Fitting an antibody to a charged helical surface of a DUF739 family protein

A surface that mixes charged and nonpolar groups poses a chemical problem. Covering its nonpolar side chains is favorable, but doing so strips water from the neighboring charges, which then need new partners. The target here, a DUF739 family protein from Dysosmobacter, presents such a surface, with aspartate, glutamate and arginine lying among tyrosines and leucines on helices and adjoining loops.

The target sequence is: MKIPRYGKLSARLRELGLSQTDLAYALHLSPGAISQRMQGNTAWNIEEMYRTMELCRISPEEMHIYFPDPATQRGRRSA

The starting antibody Fv is: VH: QVQLQESGPGLVKPSQTLSLTCTVSAYSTTSGLLWNWIRQHPGKGLEWIGYINSSGSTNYNPSLKSRVTISRDTSKNQFSLKLSSVTAADTAVYYCARSLGSTTFESWGQGTTLTVSS VL: DIQMTQSPSSLSASVGDRVTITCRASQNINYFLAWYQQKPGKVPKPLIYSARFLQSGVPSRFSGSGSGTDFTLTISSLQPEDVATYFCHQYYSSPATFGAGTKLELK

Folding the sequences together gives this model.
Amino acid sequence: MKIPRYGKLSARLRELGLSQTDLAYALHLSPGAISQRMQGNTAWNIEEMYRTMELCRISPEEMHIYFPDPATQRGRRSA
Amino acid sequence: QVQLQESGPGLVKPSQTLSLTCTVSAYSTTSGLLWNWIRQHPGKGLEWIGYINSSGSTNYNPSLKSRVTISRDTSKNQFSLKLSSVTAADTAVYYCARSLGSTTFESWGQGTTLTVSS
Amino acid sequence: DIQMTQSPSSLSASVGDRVTITCRASQNINYFLAWYQQKPGKVPKPLIYSARFLQSGVPSRFSGSGSGTDFTLTISSLQPEDVATYFCHQYYSSPATFGAGTKLELK
Repeated sequence: MKIPRYGKLSARLRELGLSQTDLAYALHLSPGAISQRMQGNTAWNIEEMYRTMELCRISPEEMHIYFPDPATQRGRRSA
Repeated sequence: QVQLQESGPGLVKPSQTLSLTCTVSAYSTTSGLLWNWIRQHPGKGLEWIGYINSSGSTNYNPSLKSRVTISRDTSKNQFSLKLSSVTAADTAVYYCARSLGSTTFESWGQGTTLTVSS
Repeated sequence: DIQMTQSPSSLSASVGDRVTITCRASQNINYFLAWYQQKPGKVPKPLIYSARFLQSGVPSRFSGSGSGTDFTLTISSLQPEDVATYFCHQYYSSPATFGAGTKLELK
């Protein structure tokens, strides 16, 4: 079973009426590059994470919720 | 790469309605874009007036809300500001600006001066 | 509305000087603060977003710092082309509000 790595972030984007294309625009990345990051196939750099948090109104203390530790993300059992 | 250009009358008499249009040279399909009006009073700071989003919803500065209407014509790549019942206090340079969500204003028009004078 | 208090209102400095401009918010705005440069007769140009990150194409002599209520824009070594008015802008809550500006002149 696969738990979505960035599911909380995806939900937050939808809550705000934003798309991955909007995020790609904000980060100066292609839609494909954003899709790869959202799937967990490529890494976010720190500047990209903070810009994403700004757009999504995520506070620094919430960062771990939307950008979870790789050790706790994909492949962990849900219970 | 996006260009915004304001147009309007330059001079308006007190109690009239100011009408400004912003023409956007490169229409974007990005749904999160906000189309803002901002003004700069003589020798002073900037004041955010309001925006219209891609779905046509608006948000206005409460200080101006009773007098402001922002509308759009997507077929002409334009959005417009109407400010009713103007006074000398509305004399300013008016800018249109684009933002992605409620963030910084990354693209600005060149501004158009509006003077309210009898 | 969140009041943004900028200081100083104006200053003169020489080429090569370190310049510091401050902005204070009337309440906690986290890091939702931007800095703009407006050269005489020109439109505002964004410099800094999220209190500390440079907009694309902005020279590295510009930097921003702070969070919460107190924010600083620094020019590490003033250049002649940096003569401008600098504004802070909070986008934590609507309505967006701006500082009154700091006019920077060359000595």

All structures and binding effects here are model predictions, and experiments might show something different. Binder residues are marked HC for heavy chain or LC for light chain, and unmarked residues belong to the target. Numbering runs sequentially along each chain.

At the start, CDR-H1 hydrogen bonds to Asp22, while HC Leu100 in CDR-H3 lies against Asp22, Tyr25, Ala26 and Leu55. The light chain gathers around Glu54 and Arg57. Each round makes replacements in the working design, the best so far, and is judged against it.

In round 1, if the binder is edited by HC T30E + HC S31R + HC S102N + LC S50R, it is predicted to bind far less strongly. No reliable complex emerges, so only the old contacts offer clues. HC Thr30 and HC Ser31 both meet Asp22, and LC Ser50 hydrogen bonds to Glu54. Glutamate may repel Asp22, and arginines may crowd the serine sites.

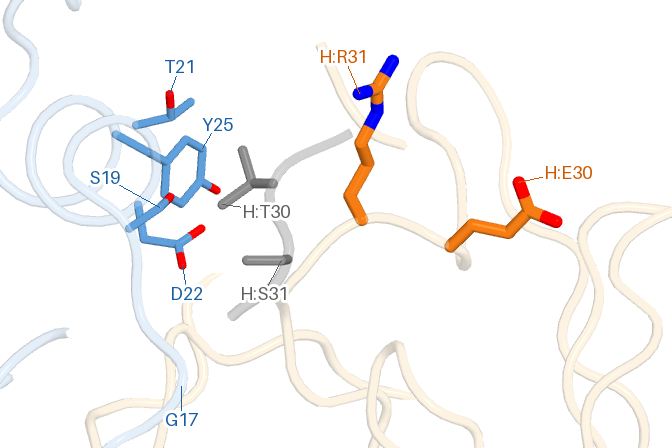
HC S31R + HC T30E laid onto the earlier pose near Asp22 and Tyr25, with old side chains gray, new ones orange and target residues blue. In every panel, a dashed line is a polar contact in that particular model; a bond that most other predictions lack is treated as absent in the text.

In round 2, as long as HC T30L + LC Y31W + LC F32L + LC Y49R is included, the binder is expected to outbind the working design. HC Leu30 reaches beyond Asp22 to Thr21 and Tyr25. In CDR-L1, LC Trp31 lies along Ile58, Ser59 and Pro60, while LC Leu32 gives up the phenylalanine's packing on Glu54 and Arg57. The framework residue LC Arg49 trades a hydrogen bond to Glu47 for a salt bridge with Glu54, despite the nearby positive Arg51. Broader packing and charge pairing plausibly share the credit, and all four replacements are kept.

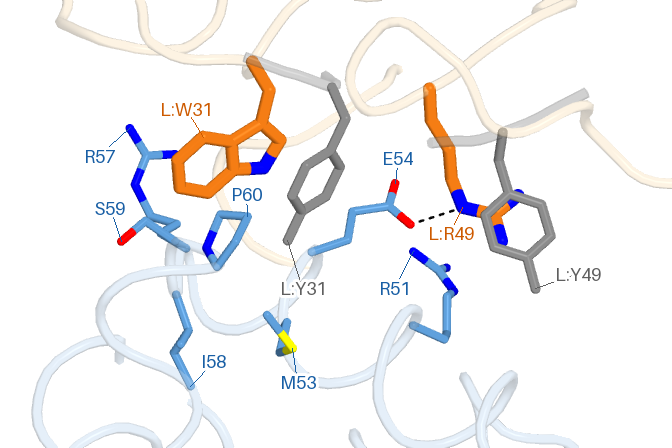
LC Y31W + LC Y49R with target Arg51, Glu54, Ile58, Ser59 and Pro60.

Round 3 enters HC L100A + LC Y91F, and predicted affinity worsens sharply. The variant cannot be placed with confidence. Alanine lacks the reach that lets HC Leu100 touch Leu18, Asp22, Ala26 and Leu55, so it probably leaves a hollow. LC Tyr91 binds Arg57 through its backbone, which phenylalanine retains, although the missing hydroxyl could also matter.

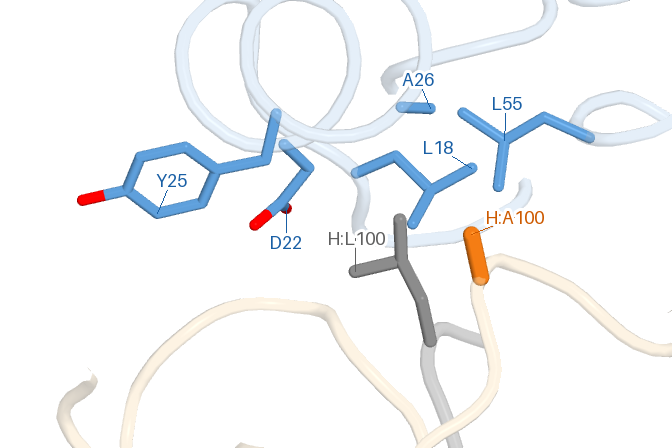
HC L100A among target Leu18, Asp22, Tyr25, Ala26 and Leu55.

For HC L30S + LC R49Y in round 4, the computed binding outlook is negative. Serine holds none of the leucine's contacts with Thr21, Asp22 and Tyr25. The restored LC Tyr49 regains its hydrogen bond to Glu47 but forfeits the Glu54 salt bridge. Gains elsewhere, including a hydrogen bond from HC Thr104 to Arg51, apparently fail to compensate.

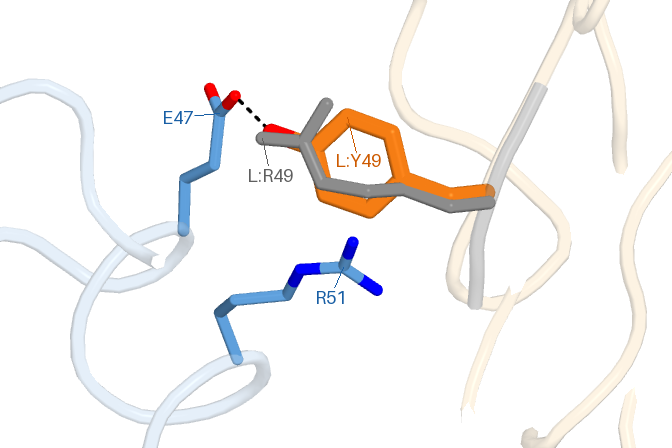
LC R49Y near target Glu47 and Arg51, with the old binder laid onto the new pose.

If you make HC L30N + HC G101L, as in round 5, predicted binding goes down steeply. HC Asn30 still meets Asp22 and Tyr25 but loses Thr21, while HC Leu101 rests against Leu18, which glycine only grazes. These modest changes do not explain so large a fall. Polar asparagine may pack poorly, or CDR-H3 may need glycine's flexibility.

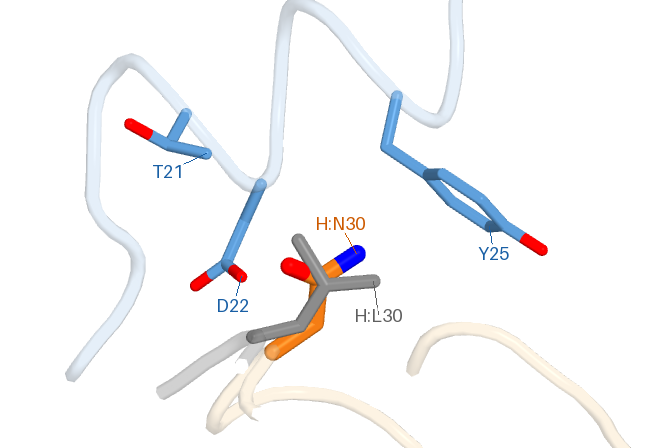
HC L30N beside target Thr21, Asp22 and Tyr25.

Introducing HC S31P + LC L32V + LC R49N + LC Y91M in round 6 is predicted to lower binding greatly. No dependable structure results. Proline has neither the backbone NH nor the hydroxyl that HC Ser31 can offer Asp22, and neutral asparagine cannot replace the salt bridge from LC Arg49 to Glu54. Both chains may therefore lose an anchor at once.

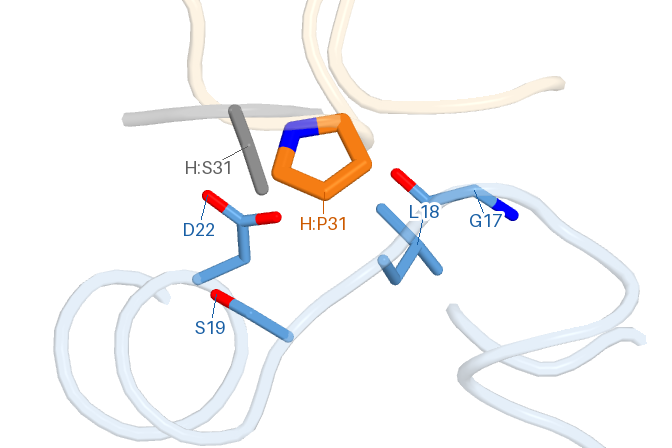
HC S31P laid onto the earlier pose near target Gly17, Leu18, Ser19 and Asp22.

In round 7, if the binder receives LC S50G + LC S93E, it is predicted to bind more strongly. In CDR-L2, glycine gives up most of the serine's contact with Glu54. LC Trp31 leaves Ser59 and gains Tyr50 and Glu54, and HC Leu100 regains Tyr25, so removing a side chain may let others settle closer. LC Glu93 in CDR-L3 only brushes Arg57, as serine does, though its charge could attract from a distance. Both replacements join the working design.

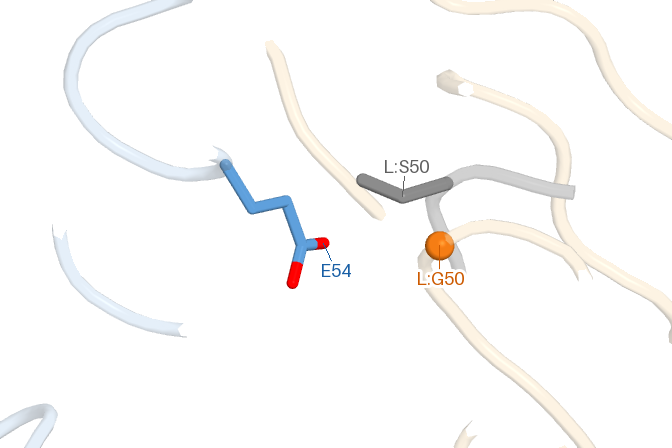
LC S50G beside target Glu54.

With HC R98I + HC S102Y + LC W31R + LC R49D included in round 8, the binder is expected to underperform the working design by a wide margin. LC Arg31 abandons the tryptophan's packing on Tyr50, Met53, Glu54 and Pro60, along with its hydrogen bond to the Ile58 backbone. HC Ile98 loses the hydrogen bond to Tyr25, while HC Tyr102 preserves a backbone bond to Arg57. LC Asp49 pairs with Arg51 instead of Glu54, a reasonable charge match that seems unable to offset the losses.

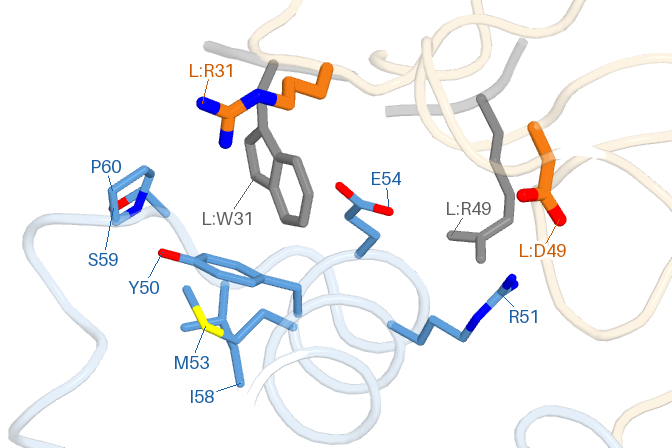
LC W31R + LC R49D with target Tyr50, Arg51, Met53, Glu54 and Pro60.

Round 9 brings LC W31S + LC G50D, and computed affinity is much worse. The binding geometry is left uncertain. Serine is too small to cover the tryptophan's surface, and aspartate would put a negative charge beside Glu54, so either could be responsible.

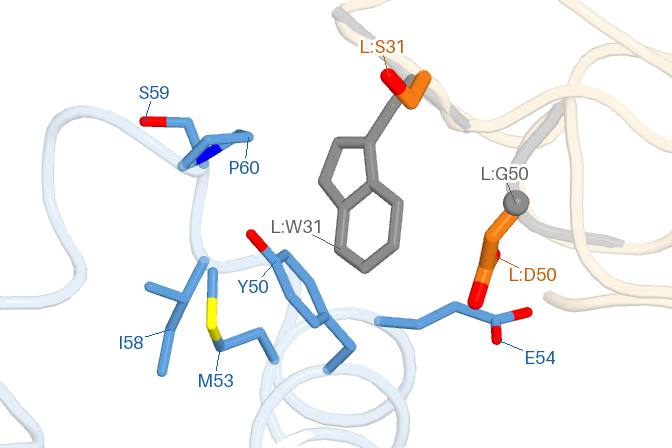
LC W31S + LC G50D laid onto the earlier pose near target Tyr50, Met53, Glu54 and Pro60.

For HC G32V + HC T103H in round 10, the modelled outlook for binding is unfavorable. HC Val32 keeps the backbone bond to Asp22 and adds packing there and on Leu55, but HC His103 loses the threonine's contact with Leu55. HC Leu30 also slips off Thr21 and Asp22, and HC Ser31 loses its side-chain bond, suggesting that added bulk displaces CDR-H1.

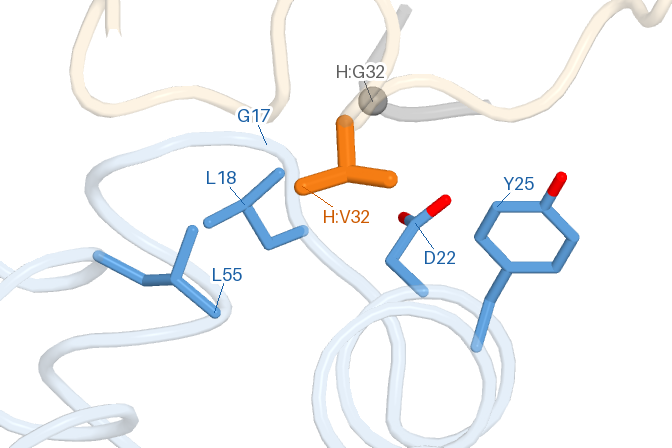
HC G32V near target Leu18, Asp22, Tyr25 and Leu55.

If you make HC L30V + LC F53Y in round 11, predicted binding drops a long way. The shorter HC Val30 no longer reaches Thr21. LC Tyr53 lies against Tyr50 just as phenylalanine does, yet LC Trp31 loses both Tyr50 and its bond to Ile58. Conservative replacements can apparently disturb contacts beyond their own.

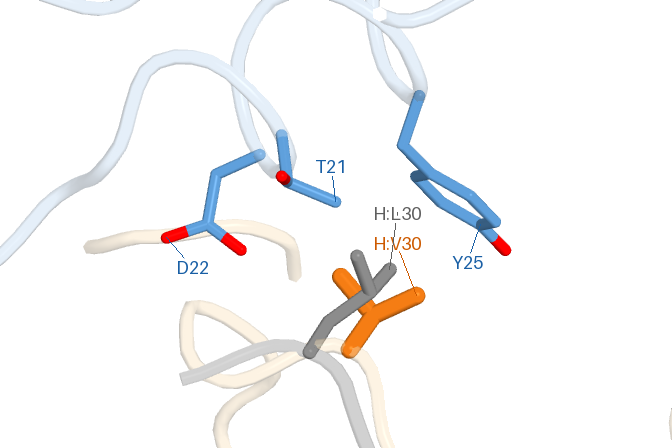
HC L30V beside target Thr21, Asp22 and Tyr25.

Introducing HC T104L + LC N30T in round 12 is predicted to raise binding. The old residues only skim Glu54 and Ser59, respectively, and neither new one makes a lasting contact. HC Glu106 gains a hydrogen bond to Tyr25, which hints at an indirect adjustment of CDR-H3, but the cause is unclear. Both replacements are carried forward.

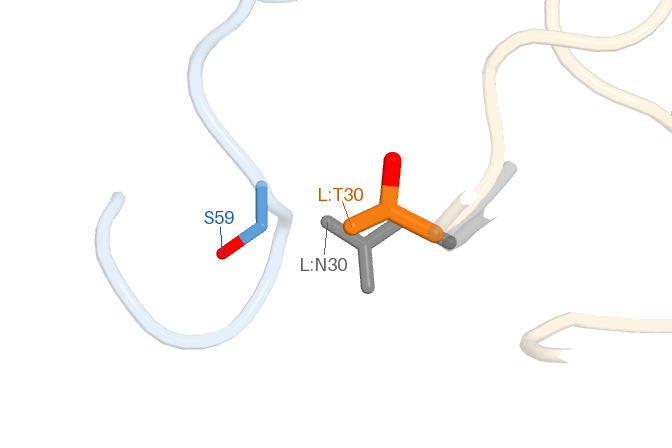
LC N30T near target Ser59.

In round 13, if the binder is edited by HC L100F + LC E93S, it is expected to bind less strongly. HC Phe100 touches the same residues as leucine, but HC Thr103 shifts from Leu55 to Glu54 and HC Glu106 releases Tyr25. The rigid ring may fit less neatly. LC Ser93 stays at the fringe of Arg57, though the loss of charge may contribute.

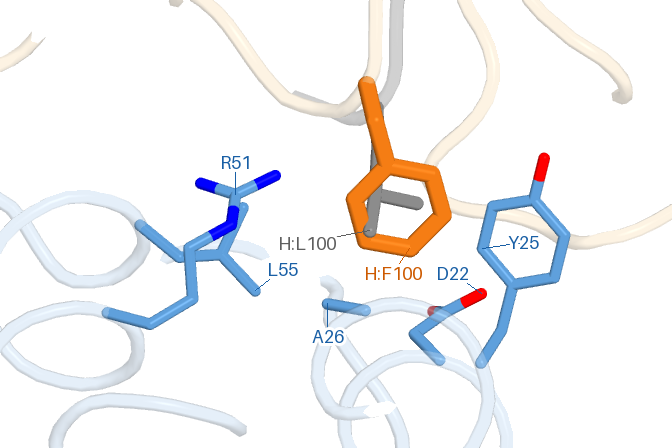
HC L100F among target Asp22, Tyr25, Ala26 and Leu55.

As long as HC S31D + LC Y92S is included, as in round 14, predicted binding tracks the working design closely. HC Asp31 loses the side-chain hydrogen bond to Asp22 but keeps the backbone one, and LC Ser92 retains the backbone bond to Arg57. The main chain seems to do the important work at both positions. The working design stays unchanged.

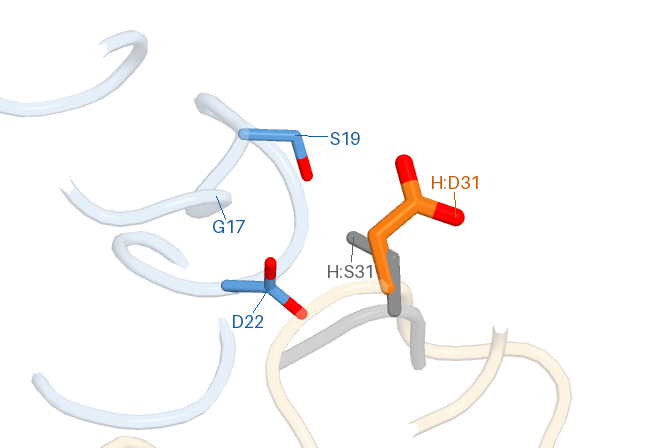
HC S31D near target Gly17, Ser19 and Asp22.

Round 15 enters HC L30S + HC S31I + HC E106H + LC E93S, and predicted affinity worsens greatly. HC Ser30 exchanges the leucine's broad packing for a hydrogen bond to Asp22, while HC Ile31 loses even the backbone bond to that residue. HC His106 lets go of Tyr25, and LC Ser93 remains marginal to Arg57. The new bond probably cannot repay these combined losses.

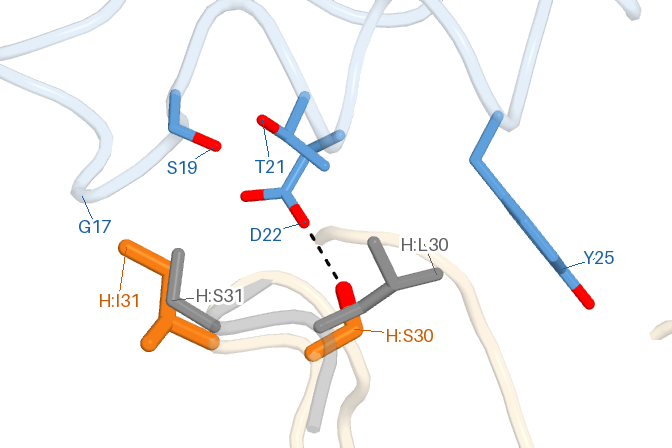
HC L30S + HC S31I near target Gly17, Ser19, Thr21, Asp22 and Tyr25.

The best design is therefore that of round 12, which is predicted to bind far more strongly than the start, with a confidently modelled interface. It carries HC T30L + HC T104L + LC N30T + LC Y31W + LC F32L + LC Y49R + LC S50G + LC S93E.

Its sequence is: VH: QVQLQESGPGLVKPSQTLSLTCTVSAYSTLSGLLWNWIRQHPGKGLEWIGYINSSGSTNYNPSLKSRVTISRDTSKNQFSLKLSSVTAADTAVYYCARSLGSTLFESWGQGTTLTVSS VL: DIQMTQSPSSLSASVGDRVTITCRASQNITWLLAWYQQKPGKVPKPLIRGARFLQSGVPSRFSGSGSGTDFTLTISSLQPEDVATYFCHQYYESPATFGAGTKLELK

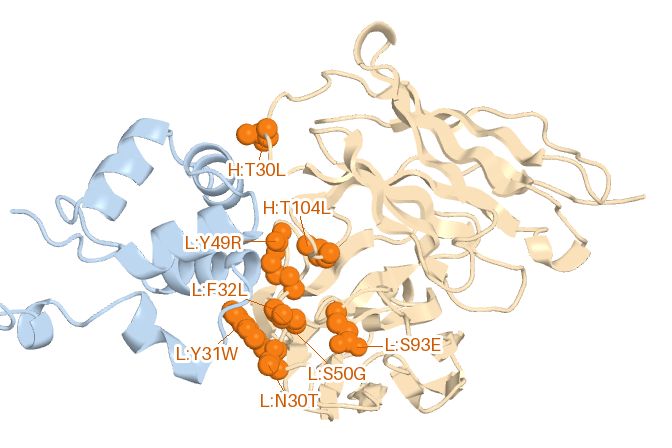
The whole final complex, with the target pale blue, the binder pale orange and side chains that differ from the start as orange spheres.

Because replacements always arrive in groups, preferences at single positions remain inferences. On the heavy chain, the predictions favor leucine at HC 30 across Thr21, Asp22 and Tyr25, and leucine at HC 100 reaching to Ala26 and Leu55. They favor backbone hydrogen bonds to Asp22 from HC 31 and HC Gly32, with HC Arg98 and HC Glu106 as polar partners for Tyr25.

On the light chain, they favor a broad tryptophan ring at LC 31, phenylalanine at LC 53 against Tyr50, arginine at LC 49 paired with Glu54, and glycine at LC 50. Arg57 is held by the backbones of LC 91, LC 92 and HC 102, perhaps helped by an acid at LC 93. The predictions disfavor shrinking the main packing residues, adding bulk at HC 32 or HC 101, placing proline or isoleucine at HC 31, and putting either charge at LC 50.